Interviewer: The target is an HPt domain-containing protein from Arthrobacter: MQVLPLVDLAVLSELESQLNDPLPAKAFAGDYVAGFPERQLRLRDSVGGRDLPAALDAALSLRNASTMVGAARLAGLATDVLAAVGAADLETLRRLLPLVERCGLETVEDLRSGYLADAVIRLPQDRGGVSR

The starting minibinder, our first parent, is: MKRRPLDELFEIIEEMGLPPDDAEFLYAFLEGAFDEDDEEARRRRKFALLFLRRSNGDEELIERFEEIIEQ

Predicted complex (target, then binder):
Amino acid sequence: MQVLPLVDLAVLSELESQLNDPLPAKAFAGDYVAGFPERQLRLRDSVGGRDLPAALDAALSLRNASTMVGAARLAGLATDVLAAVGAADLETLRRLLPLVERCGLETVEDLRSGYLADAVIRLPQDRGGVSR
Amino acid sequence: MKRRPLDELFEIIEEMGLPPDDAEFLYAFLEGAFDEDDEEARRRRKFALLFLRRSNGDEELIERFEEIIEQ
């Protein structure tokens, strides 16, 4: 009964924790949002041109970046695209493209209005609260 | 044993067969990451490792990558 979320913020929180710094995750998510129109065009052009190797590369890169930012629903759609490319199933690819595009727009807006709108930069705390 | 760590990482990335966009990202992101040994450089190297772990299933290559950045 679980539906994949547009963005699983726990993924980004864990990335911040593993790096002990929120800035790299914020920068990657910002670049993901800014670069998404190019990803969409590459996927659309490769599928429309029946260039399966290019479609594979575009879908793999989309899945990898989506996984990194916690865009779980879009990563799932990218995985579906990969399976269709592997089967050379152009009909399924053409059906999936609008789903990827809609989910991508929703994902980008969720990141822009949520995670990226939280502009809090954590500064180092006082060690023990007293300076010697 | 005198190879530059960045050259070794680039060979690993090449061997992984990543999509061109991902390989290009990693090459640019790691450029200069060994010029200084500061926290930002170490974070860039670790970020690249985490990207690979989440994107690629070749654990042997990922372990080699990790060993190099842990220098």
């Amino acid at each position: 009964m679980q539906v994949l979320p547009l963005v699983d913020l726990a993924v980004l929180s864990e990335l911040e924790s593993q790096l002990n710094d929120p800035l790299p995750a914020k920068a990657f998510a910002g670049d993901y949002v800014a670069g998404f129109p190019e990803r969409q065009l590459r996927l659309r052009d490769s599928v429309g041109g029946r260039d399966l190797p290019a479609a594979l590369d575009a879908a793999l890169s989309l899945r990898n970046a989506s996984t990194m930012v916690g865009a779980a629903r879009l990563a799932g759609l990218a995985t579906d695209v990969l399976a269709a490319v592997g089967a050379a199933d152009l009909e399924t690819l053409r059906r999936l493209l609008p789903l990827v595009e809609r989910c991508g727009l929703e994902t980008v807006e969720d990141l822009r209005s949520g995670y990226l709108a939280d502009a809090v930069i954590r500064l180092p705390q006082d060690r023990g609260g007293v300076s010697r | 044993m005198k190879r530059r760590p960045l050259d070794e990482l680039f060979e690993i990335i090449e061997e992984m067969g990543l999509p061109p966009d991902d390989a290009e990202f990693l090459y640019a992101f790691l450029e200069g990451a060994f010029d200084e040994d500061d926290e930002e450089a170490r974070r860039r190297r670790k970020f690249a490792l985490l990207f690979l772990r989440r994107s690629n299933g070749d654990e042997e290559l990922i372990e080699r990558f990790e060993e190099i950045i842990e220098q």

Designer: All structures and binding effects here are model predictions, and experiments might show something different.

Interviewer: What do the binder replacements D21E and S55A do?

Designer: Predicted affinity is about unchanged, so the parent stays. Binder E21 keeps the salt bridge to target R42 and adds a hydrogen bond to S61, while A55 rests against target N64 as serine does.

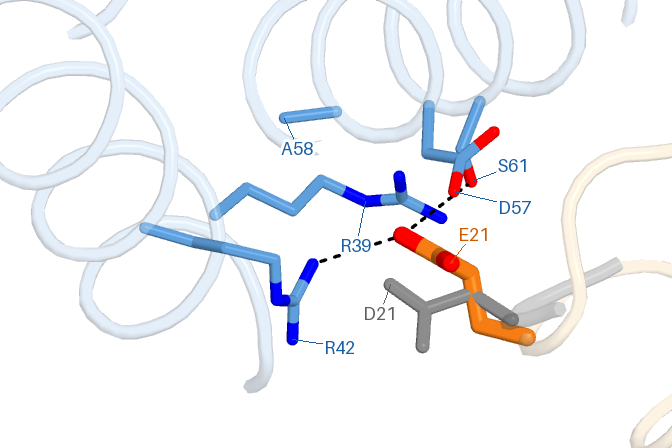
D21E near target R42 and S61, with the old side chain gray, the new one orange and target residues blue. The close-ups each come from a single predicted structure, whose polar contacts are dashed; the discussion ignores those that don't recur across predictions.

Interviewer: And R54V with S55L?

Designer: Predicted affinity is much lower. The parent's R54 lies against target L15 and M68 and hydrogen-bonds to Q18. Valine lacks that reach and polarity, and leucine may crowd target N64, but no reliable pose is available to check.

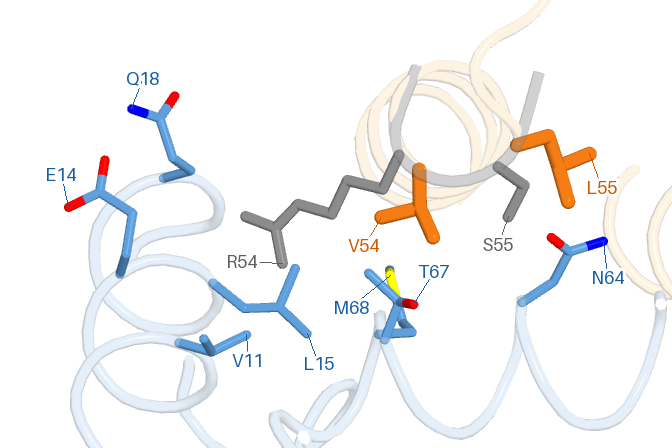
R54V and S55L beside target L15, Q18, N64 and M68.

Interviewer: How about L50A and S55V?

Designer: This design has lower predicted affinity. Binder L50 covers target L15, Q18 and L19, whereas alanine only grazes the surface, and binder K46 also loses its contacts. V55 still meets target N64, so the shortened side chain at 50 is the likelier cause.

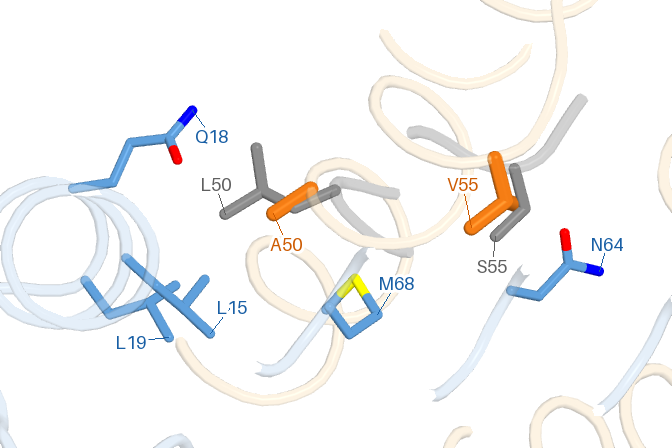
L50A and S55V with target L15, Q18, L19 and N64.

Interviewer: What about F25K, R43P and R54Y?

Designer: They give much lower predicted affinity. Binder position 25 trades packing against target F28 for a salt bridge to D31. P43 loses arginine's bonds to target D21 and the L19 backbone, and may distort its helix. Y54 meets target T67 and M68 but abandons L15 and Q18.

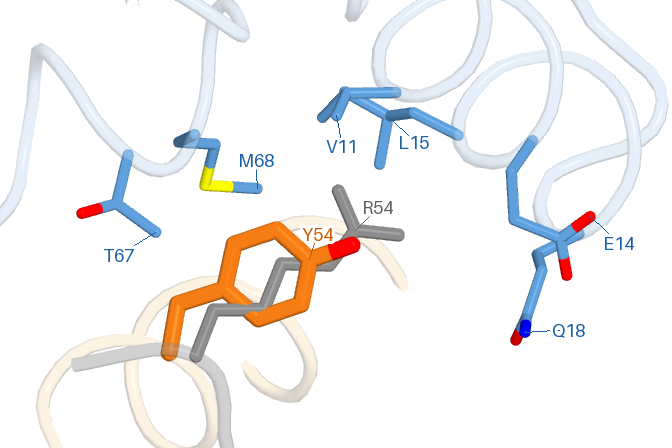
R54Y among target L15, Q18, T67 and M68.

Interviewer: And D22E, L50M and F51M?

Designer: Predicted affinity is far lower, with no dependable pose. In the parent, D22 hydrogen-bonds to target S61 and N64, while L50 and F51 cover largely nonpolar surface. The replacements preserve charge or hydrophobicity, which suggests that shape matters at one or more of these sites.

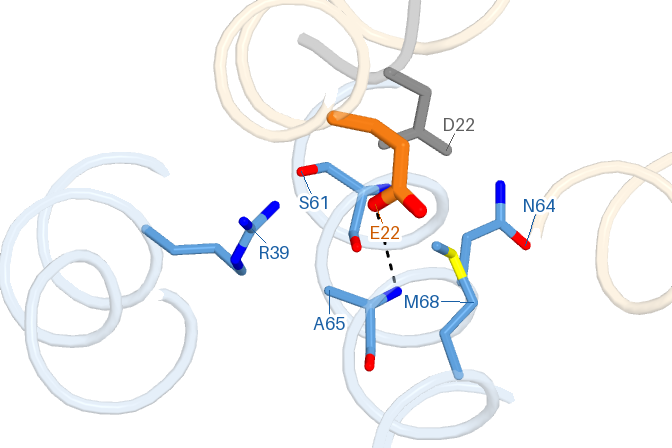
D22E near target S61 and N64.

Interviewer: What happens with P20F, D22N and R43L?

Designer: The result is lower predicted affinity. Binder N22 bonds to target N64 but no longer S61, and L43 loses the salt bridge to target D21. F20 gains a backbone hydrogen bond to target D57. The binder's own D21 gains bonds to target R39 and S61, but approaches the like-charged D57.

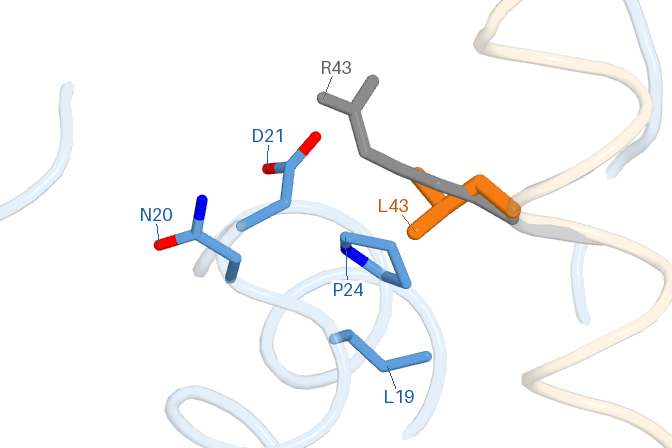
R43L beside target L19 and D21.

Interviewer: And P20S, D22V and S55A?

Designer: Much lower affinity is predicted. Binder S20 hydrogen-bonds to target D57, but V22 only brushes target S61 and N64. Since S55A appeared earlier without net harm, losing aspartate's hydrogen bonds is a plausible cause.

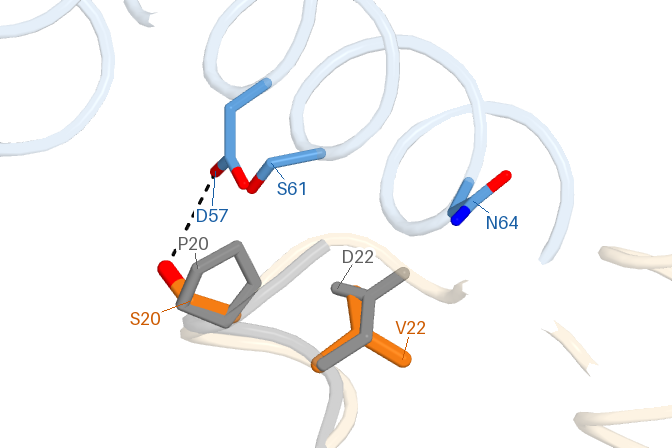
D22V and P20S with target D57, S61 and N64.

Interviewer: How do F47I and F51L fare?

Designer: Predicted affinity falls far below the parent's, and the pose is uncertain. Binder F47 spans target L15, L19, P24, F28 and M68, with F51 sharing the last two. Smaller aliphatic side chains probably cannot fill this broad hydrophobic patch.

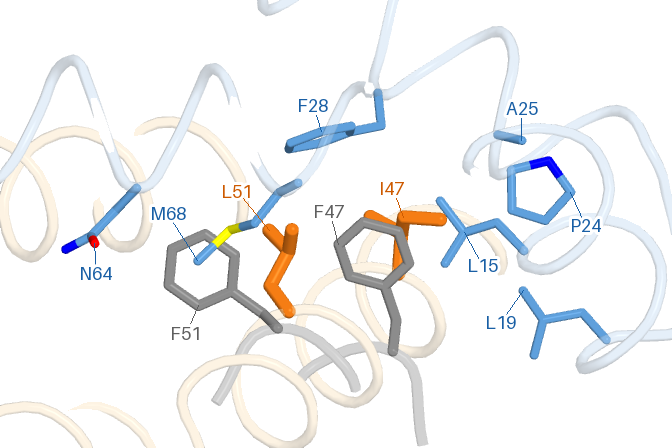
F47I and F51L against target L15, L19, F28 and M68.

Interviewer: What about P19L with F51L?

Designer: Again predicted affinity is much lower, without a trustworthy pose. The parent's loop residue P19 nestles against target D57, L60 and S61, and its rigidity may help. F51L recurs here, though, so it could account for the loss alone.

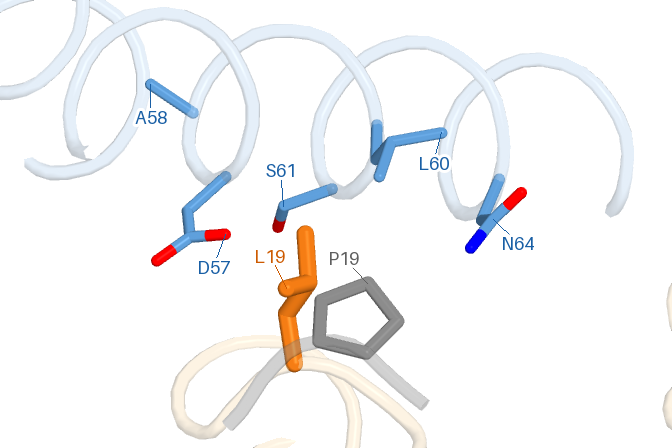
P19L near target D57, L60 and S61.

Interviewer: And D22S, F25K and R43K?

Designer: This design's predicted affinity is much lower. Binder S22 loses the hydrogen bond to target S61, and K25 offers target F28 a flexible chain instead of a ring. K43 retains the salt bridge to target D21 but not the bond to the L19 backbone. These losses may add up.

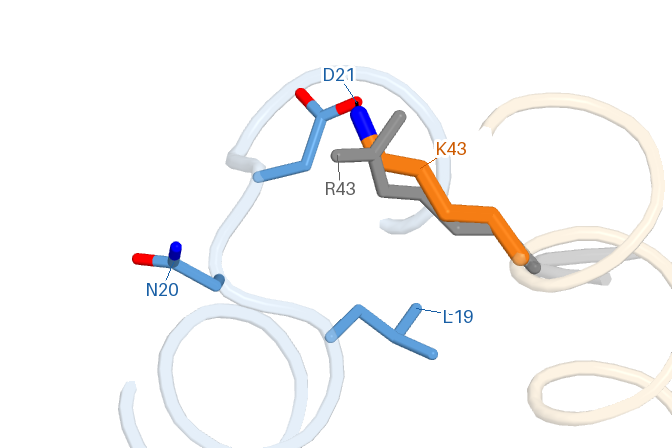
R43K beside target L19, N20 and D21.

Interviewer: What do P20N, F47L and S55T give?

Designer: Lower predicted affinity. Binder L47 still touches target L15 and L19 but misses P24, F28 and M68. That apparently outweighs N20's new backbone bond to target D57 and T55's added contact with target M68.

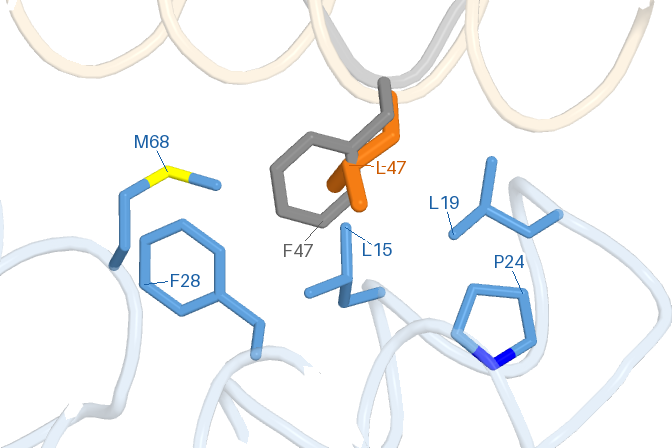
F47L with target L15, L19, P24, F28 and M68.

Interviewer: How about D21W, D22Y and K46V?

Designer: Predicted affinity is far lower, and the binder cannot be placed reliably. Bulky rings replace the acids that bond to target R42, S61 and N64, probably a poor match for that polar patch. Valine may also lose lysine's hold on target Q18 and L19.

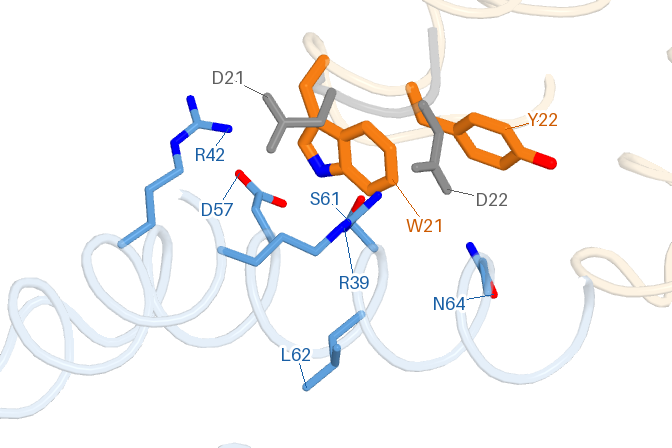
D21W and D22Y, overlaid on the parent's pose, near target R42, S61 and N64.

Interviewer: And D21Q, L50Y and S55H?

Designer: They leave predicted affinity much lower. Binder H55 gains hydrogen bonds to target N64, but Q21 turns the salt bridge with target R42 into a hydrogen bond. Y50 shifts from target L19 to M68, and binder K46 loses its contacts, as with L50A. Position 50 may need a particular size.

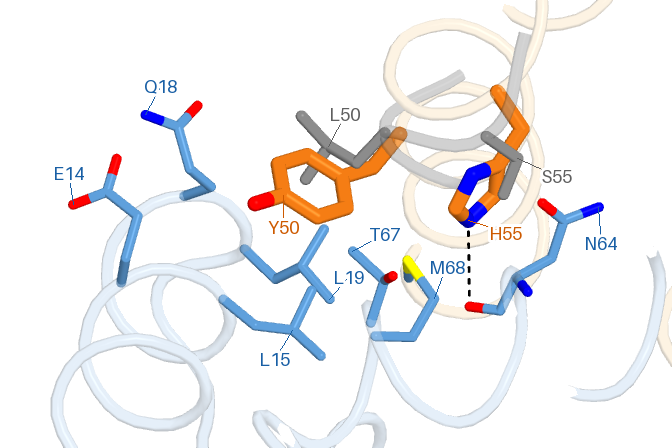
L50Y and S55H among target L15, Q18, N64 and M68.

Interviewer: What about D21E, L50I and N56G?

Designer: Predicted affinity is higher, and this design becomes the parent. Binder E21 bridges target R39 as well as R42 and hydrogen-bonds to S61. I50 keeps leucine's contacts with target L15, Q18 and L19, while loop position 56 has no stable contact before or after. D21E brought no gain alongside S55A, so no single replacement earns the credit.

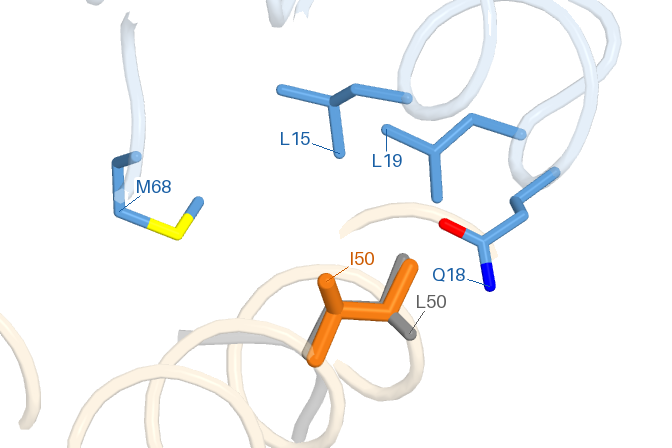
L50I beside target L15, Q18 and L19.

Interviewer: And I50Q with F51M?

Designer: Against the new parent, predicted affinity is much lower, with no reliable pose. Glutamine would put a polar group by target L15 and L19, and methionine removes the ring against target F28 and M68. Either could weaken the hydrophobic packing.

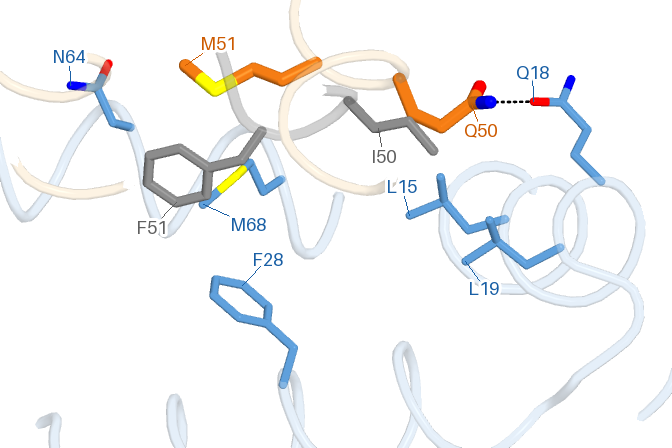
I50Q and F51M with target L15, L19, F28 and M68.

Interviewer: What happens with P19Y and R43L?

Designer: Much lower predicted affinity results. Binder Y19 touches target L60 but loses D57 and S61, while L43 cannot pair with target D21's charge. New contacts elsewhere, including a salt bridge from binder E24 to target R42, apparently do not compensate.

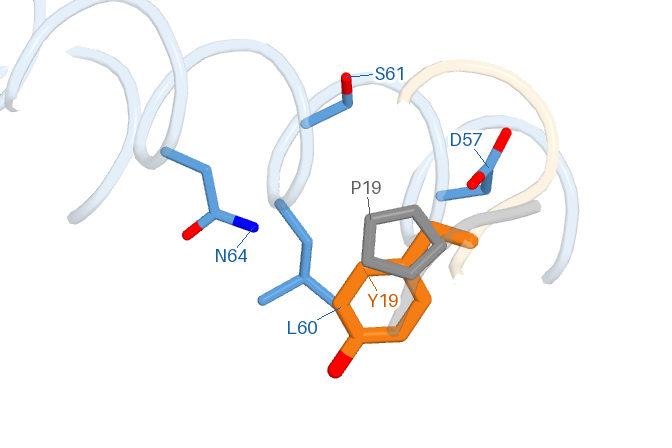
P19Y near target D57, L60 and S61.

Interviewer: And F29L with F34Y?

Designer: Predicted affinity is higher, so both are kept. Neither binder position, 29 in the second helix or 34 in a loop, steadily touches the target before or after. The contacts do not explain this gain.

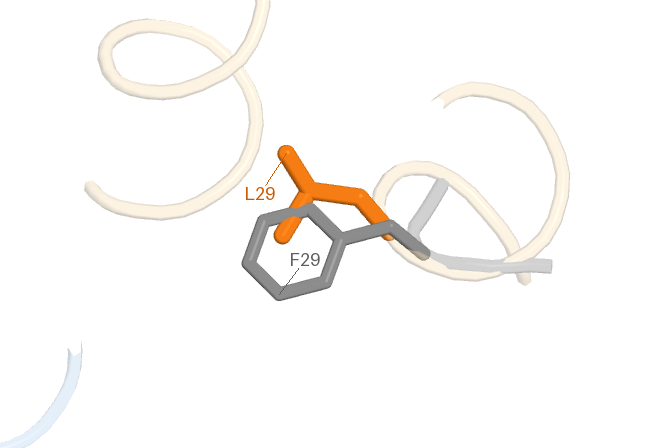
F29L, with no target residue close enough to show.

Interviewer: Which design comes out best overall?

Designer: That one, carrying D21E, F29L, F34Y, L50I and N56G. Its predicted affinity is higher than the starting design's, and its interface is modelled with confidence: MKRRPLDELFEIIEEMGLPPEDAEFLYALLEGAYDEDDEEARRRRKFALIFLRRSGGDEELIERFEEIIEQ

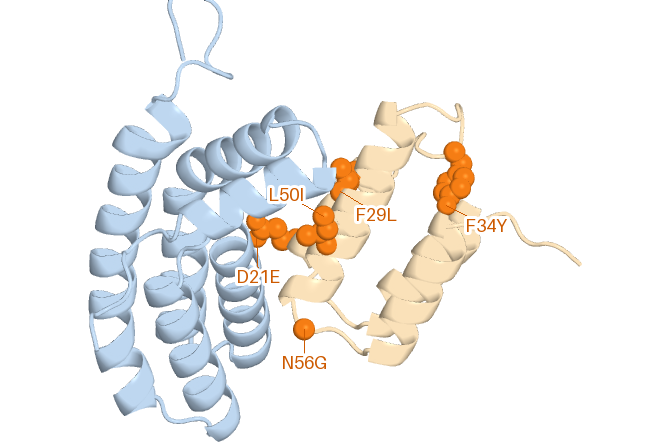
The final complex, with the target pale blue, the binder pale orange and side chains changed from the start as orange spheres.

Interviewer: What does this target want from a binder?

Designer: The predictions favor phenylalanines at binder positions 25, 47 and 51, plus leucine or isoleucine at 50, over the hydrophobic patch of target L15, L19, P24, F28 and M68. Around it, they favor binder R43, K46 and R54, whose long side chains combine packing with bonds to target Q18, L19 and D21.

At the polar patch, they favor a compact binder P19, an acid at 21 facing target R39 and R42, and aspartate at 22 for target S61 and N64. Binder position 55 seems best kept small. Designs that remove the interface rings, neutralize those acids or replace those arginines have lower predicted affinity, even when they gain other contacts. Because replacements come in groups, each single-position preference remains an inference.